Minibinder mutations against ribonuclease P protein

The target is the ribonuclease P protein component from Cytophagales.

Target sequence: MGFSLKKHEILRSKKSIQELFENGSSFFLYPFKTFYLPNTGETCTQVLFTVPKKYFKKAVDRNLVRRRMREAYRLNKNALNSAQNESLSLSIALIYISKSKLSFNEIDDKLKQVIVRLNKVQS

Starting minibinder: DVDEAVDIMREYHPDTVEAIKNGKISKEEFFQKFRKFFKAFGGENEEEAKKLAKELFEKVKNE

Here is the predicted structure of the unmutated complex.
């Protein structure tokens, strides 16, 4: 069992990303605006980690936050039902909405709440 | 906030951004296609979503 975040778990398809933002459902749990859309069942759950330029002009800051988001997801993905069962697979976008560079522990805490909420939307 | 929505649209929906610039999609068509997206940024309020869509459309068109 691995906590690695593999390339196929990263949402990269232009078509899939466009469909997610066009048709996806959403909710907000500070600092994350979360979009989600069921996959057709041919792929695993895939996640996009994005930090709008509005909040951080410097790429180094956006990359730092994005890395913390990716790390928190990597460590917590086993608690996400869609990550453990391909019949429940989702396309997910986590959009960071804050001017603050939250610490890893703060991001980890909030991401756990997002996972609980994502599990509820599938029940 | 319109700037958050603009960042997402420019990065992840560039074909739509080009359609706006080229006059290939109207404001109304754009809002109807992205209604859920703009409600996400407008607090699930239809009028705020319409306002955000209009602002984004004009911002892209006038660049």
């Amino acid at each position: 069992m691995g906590f690695s975040l593999k390339k196929h778990e990263i949402l990269r398809s232009k078509k899939s990303i466009q469909e997610l933002f066009e048709n996806g459902s959403s909710f907000f749990l500070y600092p994350f605006k979360t979009f989600y859309l069921p996959n057709t069942g041919e792929t695993c759950t895939q996640v996009l980690f994005t930090v709008p330029k509005k909040y951080f002009k410097k790429a180094v800051d956006r990359n730092l936050v994005r890395r913390r988001m990716r790390e928190a997801y990597r460590l917590n993905k086993n608690a996400l039902n869609s990550a453990q069962n391909e019949s429940l697979s989702l396309s997910i976008a986590l959009i960071y909405i804050s001017k603050s560079k939250l610490s890893f522990n703060e991001i980890d805490d909030k991401l756990k709440q997002v996972i609980v909420r994502l599990n509820k939307v599938q029940s | 906030d319109v700037d958050e929505a603009v960042d997402i649209m420019r990065e992840y929906h560039p074909d739509t951004v080009e359609a706006i610039k080229n006059g290939k999609i109207s404001k109304e068509e754009f809002f109807q296609k992205f209604r859920k997206f703009f409600k996400a940024f407008g607090g699930e309020n239809e009028e705020e979503a319409k306002k955000l869509a209009k602002e984004l459309f004009e911002k892209v068109k006038n660049e």

All structures and binding effects described here are computed predictions, not laboratory measurements.

Predicted affinity after H13T stands above that of the starting design. In the loop after binder helix 1, threonine keeps the histidine's packing against target Q18 but drops its hydrogen bond to the Q18 backbone. Binder F34 gains contact with target Q18 and F21, while binder Y12 leaves F21 and binder K36 loses a hydrogen bond to target S25. The smaller residue may give F34 room to settle. This design becomes the incumbent.

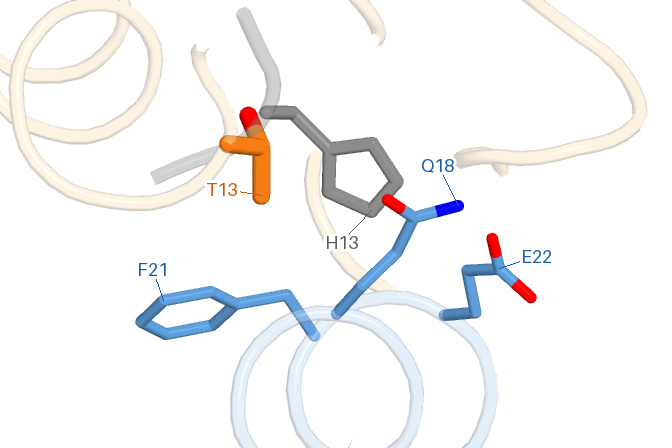
H13T beside target Q18, F21 and E22, with the old side chain gray, the new one orange and target residues blue. In every panel, a dashed line is a polar contact in that particular model; the text counts only contacts that most of the models share.

A40D, in binder helix 3, strongly disfavors predicted binding. The alanine lies against target F35 and makes a backbone hydrogen bond to target K33; with aspartate, the binder cannot be placed reliably. A charged group is probably costly to bury against that ring, and A40 stays.

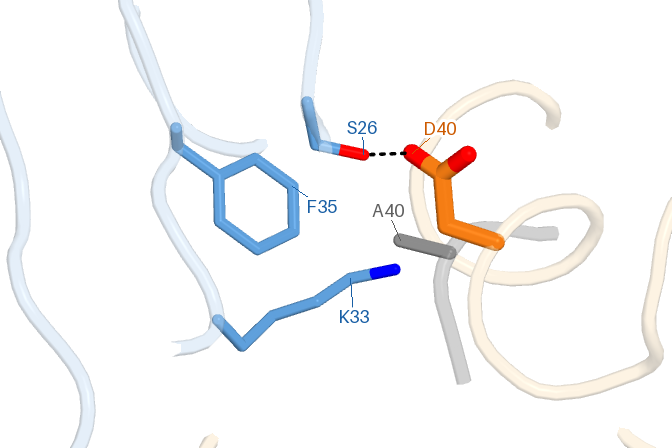
A40D with target S26, K33 and F35.

With E4K+I8Q+F37M, the binder is predicted to be much looser than the incumbent, and no dependable complex emerges. Beforehand, binder E4 touches target Y55 and I97, I8 touches target F21 and I95, and F37 touches target F21 and F35. Making position 8 polar and removing the ring at 37 could weaken the hydrophobic cover over F21, though the mutations cannot be judged separately.

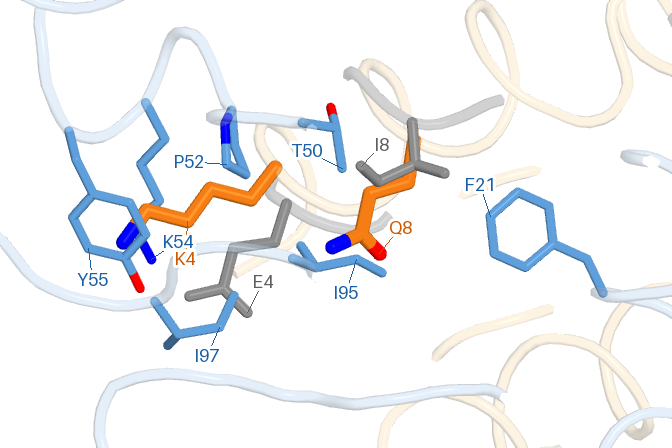
E4K+I8Q overlaid on the earlier pose, near target F21, Y55, I95 and I97.

F41E, when placed in the incumbent, shifts modelled binding sharply for the worse. The helix 3 phenylalanine rests on target K33 and F35, whereas the glutamate design finds no convincing position. Any attraction to the lysine apparently fails to repay the lost nonpolar packing, so F41 is retained.

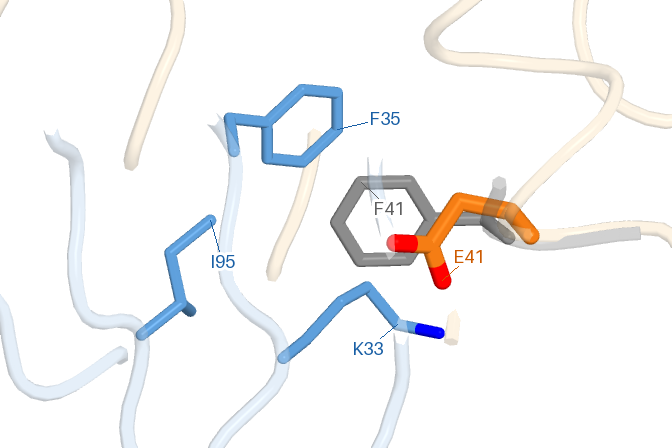
F41E overlaid on the earlier pose, near target K33, F35 and I95.

Following E4K+K36L+F37Y, the complex is expected to be far less stable, and its geometry is uncertain. The mutations replace the binder residues that hydrogen-bond to target Y55 and the target N23 backbone, and add a hydroxyl to the ring that meets target F21 and F35. Any of these could be responsible, and none is kept.

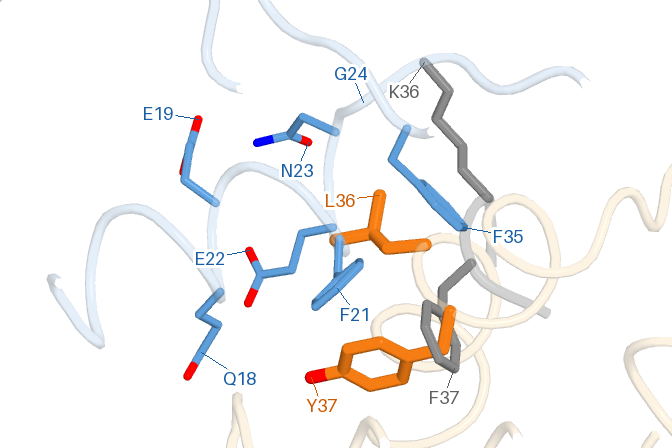
K36L+F37Y overlaid on the earlier pose, near target F21, N23, G24 and F35.

The predicted binding outcome for E4I, compared with the incumbent, is a gain. In helix 1, the glutamate hydrogen-bonds to target Y55 and touches Y55 and I97; isoleucine instead lies against target P52, K54 and I97. Binder D3 also acquires a salt bridge to K54. A branched hydrocarbon seems to suit the proline, the isoleucine and the lysine's aliphatic stem. E4I joins H13T in the incumbent.

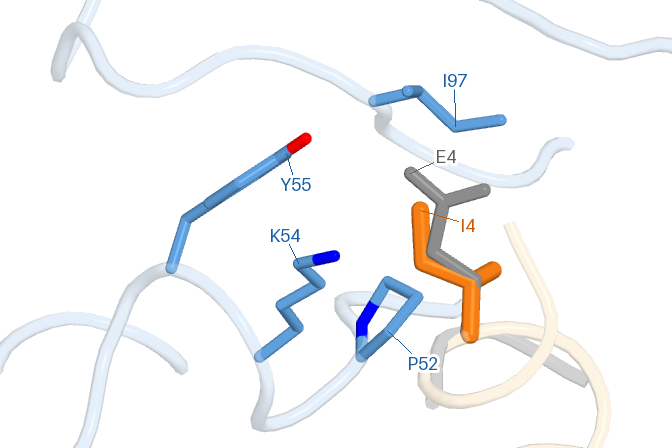
E4I with target P52, K54, Y55 and I97.

Computed affinity after D7S+F34V+F37W+F41Y falls far below the incumbent's, with no trustworthy placement. Binder D7 normally hydrogen-bonds to the backbone of target K53 and K54, which serine may be too short to do. The other mutations reshape the helix 3 face that covers target Q18, F21, E22 and F35, so the cause is unresolved.

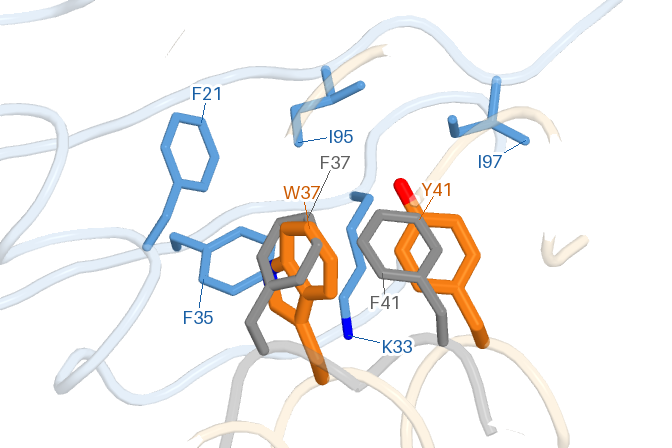
F37W+F41Y with target F21, K33, F35, I95 and I97.

Y12M+K36R+F37Y heavily disfavors binding in the prediction. In helix 1, methionine keeps the tyrosine's contact with target L48 but exchanges target I17 and T50 for F21. Binder R36 still hydrogen-bonds to the target N23 backbone, and binder Y37 still meets target F21 and F35. These modest differences do not explain so large a loss.

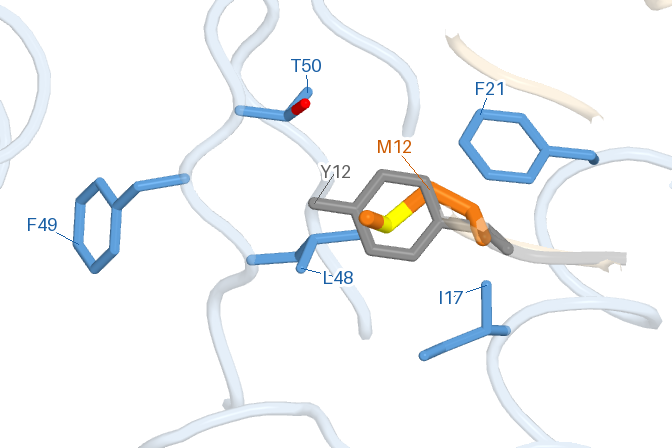
Y12M with target I17, F21, L48 and T50.

The D7S+K33E+F37M+F41I design is expected to bind far more loosely than the incumbent and has no well-defined docking position. Binder K33 ordinarily forms a salt bridge with target E22, which a glutamate would probably repel. The design also gives up the backbone-binding aspartate and two rings that contact target F35, so charge reversal is only one candidate cause.

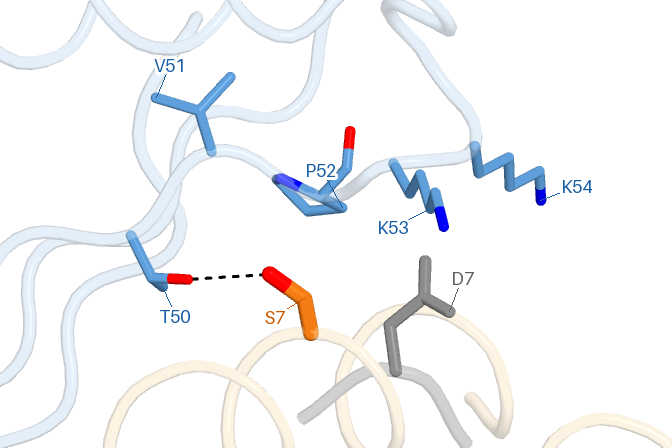
D7S with target T50, V51, P52, K53 and K54.

Placing D3S+F34M+F37L in the incumbent brings a large unfavorable shift in predicted binding. Binder S3 makes a hydrogen bond to target K54 in place of a salt bridge. Binder M34 keeps target E22 but loses Q18, and binder L37 keeps target F35 but loses F21. Binder D7 also lets go of target P52 and K53. Thinner contact along both helices plausibly accounts for the result.

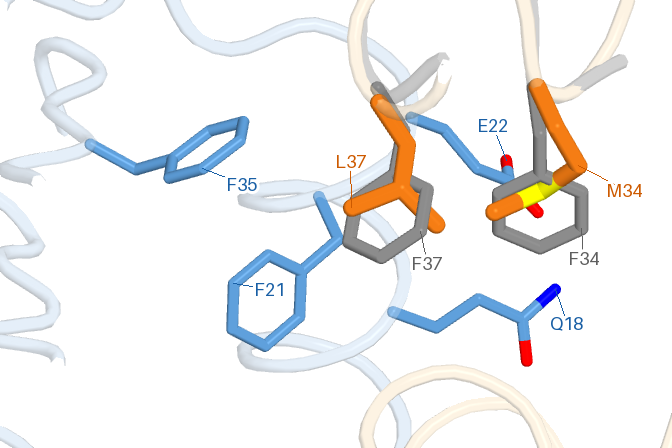
F34M+F37L with target Q18, F21, E22 and F35.

Following D1S+D3E+Y12N+F34Y, the modelled complex is more stable. At the binder's N terminus, S1 only grazes target K54, losing a salt bridge, while E3 preserves its own. Binder N12 retains target L48 but not I17 or T50, and binder Y34 trades target Q18 for F21 while keeping E22. Binder E11 gains a hydrogen bond to target T50, and binder D15 a salt bridge to target K14. These additions may outweigh the losses, but no single mutation can be credited. All four are carried forward.

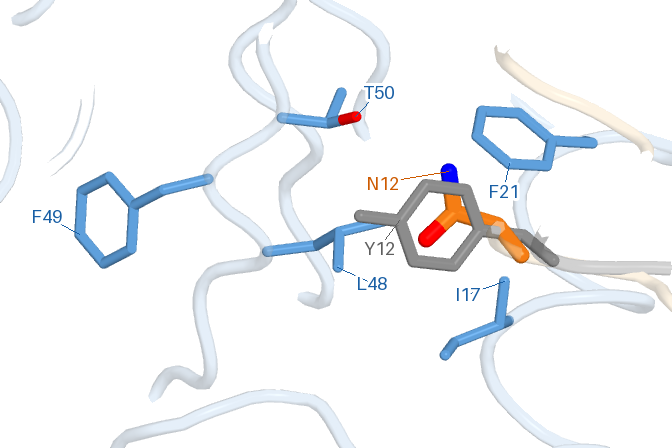
Y12N with target I17, F21, L48 and T50.

Against the new incumbent, F37W is a large predicted loss. Tryptophan keeps target F21 and F35 and reaches I95, and other binder residues add contacts too, so the contacts alone do not explain the outcome. The larger ring may fit poorly in a space that suits phenylalanine, which stays.

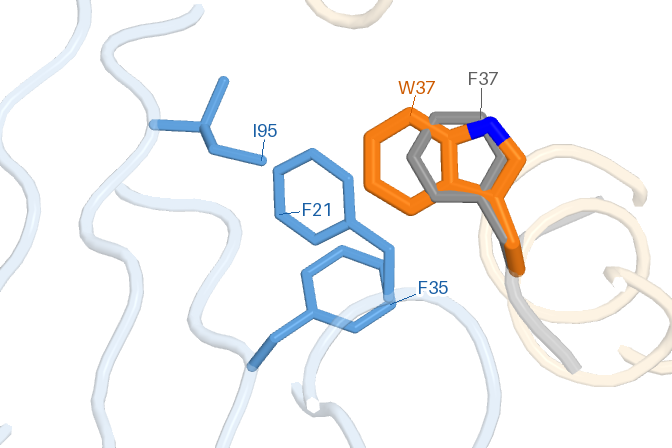
F37W with target F21, F35 and I95.

Expected affinity after A5V+T13L+L56A rises above the incumbent's. Where threonine touches only target Q18, leucine spans I17, Q18 and F21. Binder N12 picks up target F21 and binder Y34 picks up Q18, although binder E11 loses its hydrogen bond to target T50. Positions 5 and 56, in binder helices 1 and 4, make no consistent target contact before or after. Better hydrophobic coverage by L13 is a reasonable inference, but indirect help from the others is possible. This design becomes the incumbent.

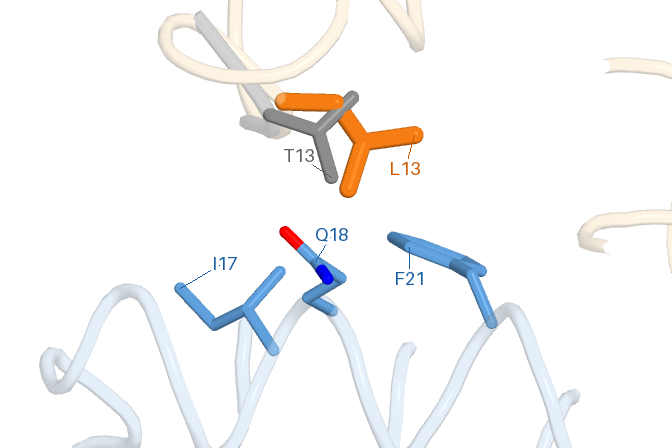
T13L with target I17, Q18 and F21.

F41W has a roughly neutral influence on predicted binding. Tryptophan preserves the packing against target K33 and F35 and extends to I97, while binder K36 adds a hydrogen bond to target S25. This site appears to accept a larger ring without rewarding it, and the incumbent keeps F41.

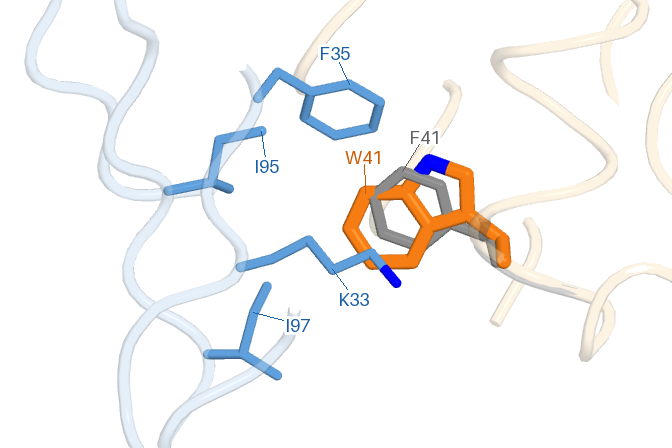
F41W with target K33, F35, I95 and I97.

With Y34F, the binder is predicted to be about on par with the incumbent. Either ring contacts target Q18, F21 and E22, suggesting that the hydroxyl contributes little in this background. Y34 remains.

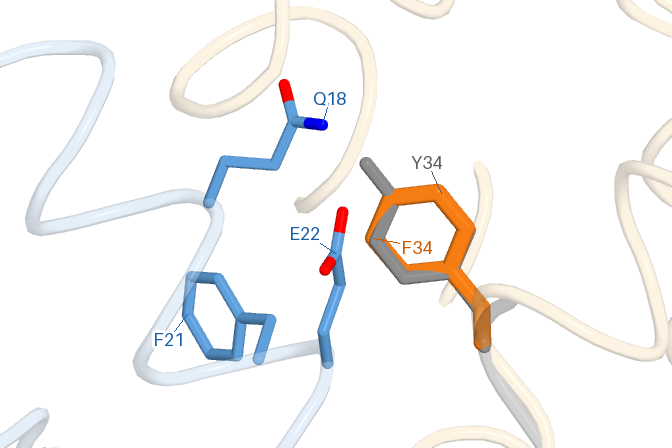
Y34F with target Q18, F21 and E22.

Introducing T16Q+K36D+F37I shifts computed binding steeply downward. Binder Q16, in helix 2, turns a marginal contact with target Q18 into packing and a hydrogen bond, and binder I37 still meets target F21 and F35. However, binder D36 loses the lysine's hydrogen bonds to the target N23 and G24 backbone, and the salt bridge from binder K33 to target E22 disappears. Aspartate cannot donate hydrogen bonds to backbone carbonyls, which may be part of the cost.

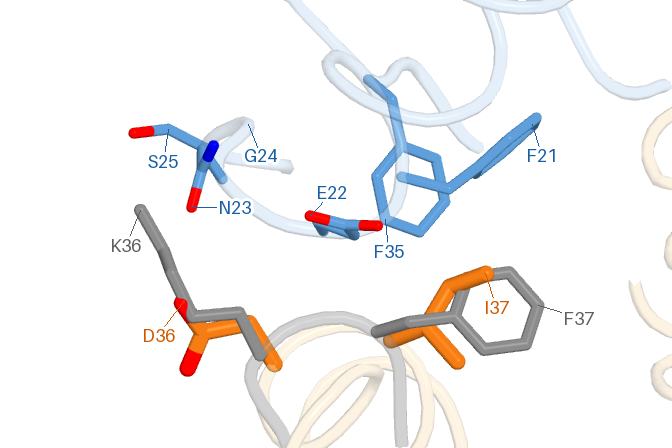
K36D+F37I with target F21, E22, N23, G24 and F35.

The predicted outcome for L13I+P14L+K36E is a heavy loss relative to the incumbent. Binder I13 holds target F21 but loses I17 and Q18, and P14L removes a faint contact between helix 2 and target K14. Binder E36 merely brushes target G24, without the lysine's hydrogen bonds. Both reduced loop packing and the acidic residue at 36 may contribute.

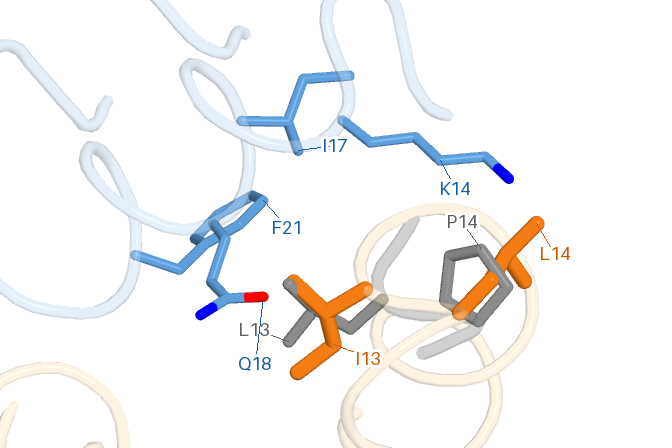
L13I+P14L with target K14, I17, Q18 and F21.

The best design overall carries D1S+D3E+E4I+A5V+Y12N+H13L+F34Y+L56A. It is predicted to bind far better than the start, with a confidently modelled interface.

Its sequence: SVEIVVDIMRENLPDTVEAIKNGKISKEEFFQKYRKFFKAFGGENEEEAKKLAKEAFEKVKNE

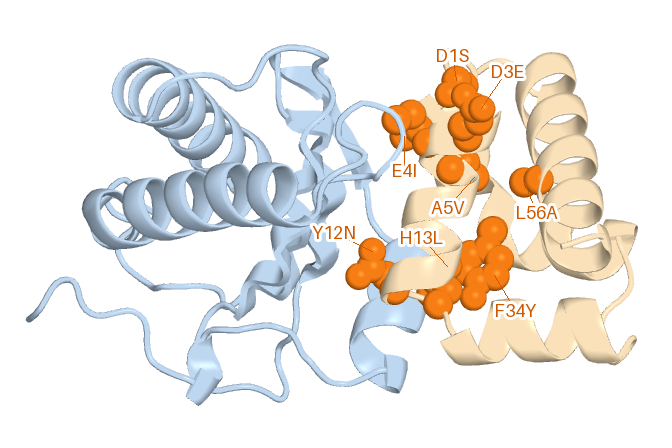
The whole final complex, with the target pale blue, the binder pale orange and side chains that differ from the start as orange spheres.

The predictions favor a binder that covers target F21 and F35 with well-fitted, largely nonpolar side chains: I8, L13, Y34 or F34, F37, a small A40, and F41 or W41. They also favor isoleucine over glutamate at binder position 4, beside target P52 and K54. Polar contacts surround this core in the best design. Binder E3, E11, D15 and K33 pair with target K54, R66, K14 and E22, respectively, binder N12 hydrogen-bonds to target T50, and binder D7 and K36 hold the target backbone.

The predictions argue most directly against acidic residues at binder positions 40 and 41 and tryptophan at 37. Every other design that replaces F37, or replaces D7, I8, K33 or K36 of the binder, also fares much worse, although always with several mutations at once. Keeping those residues is the cautious choice, and added contacts alone do not assure better predicted binding.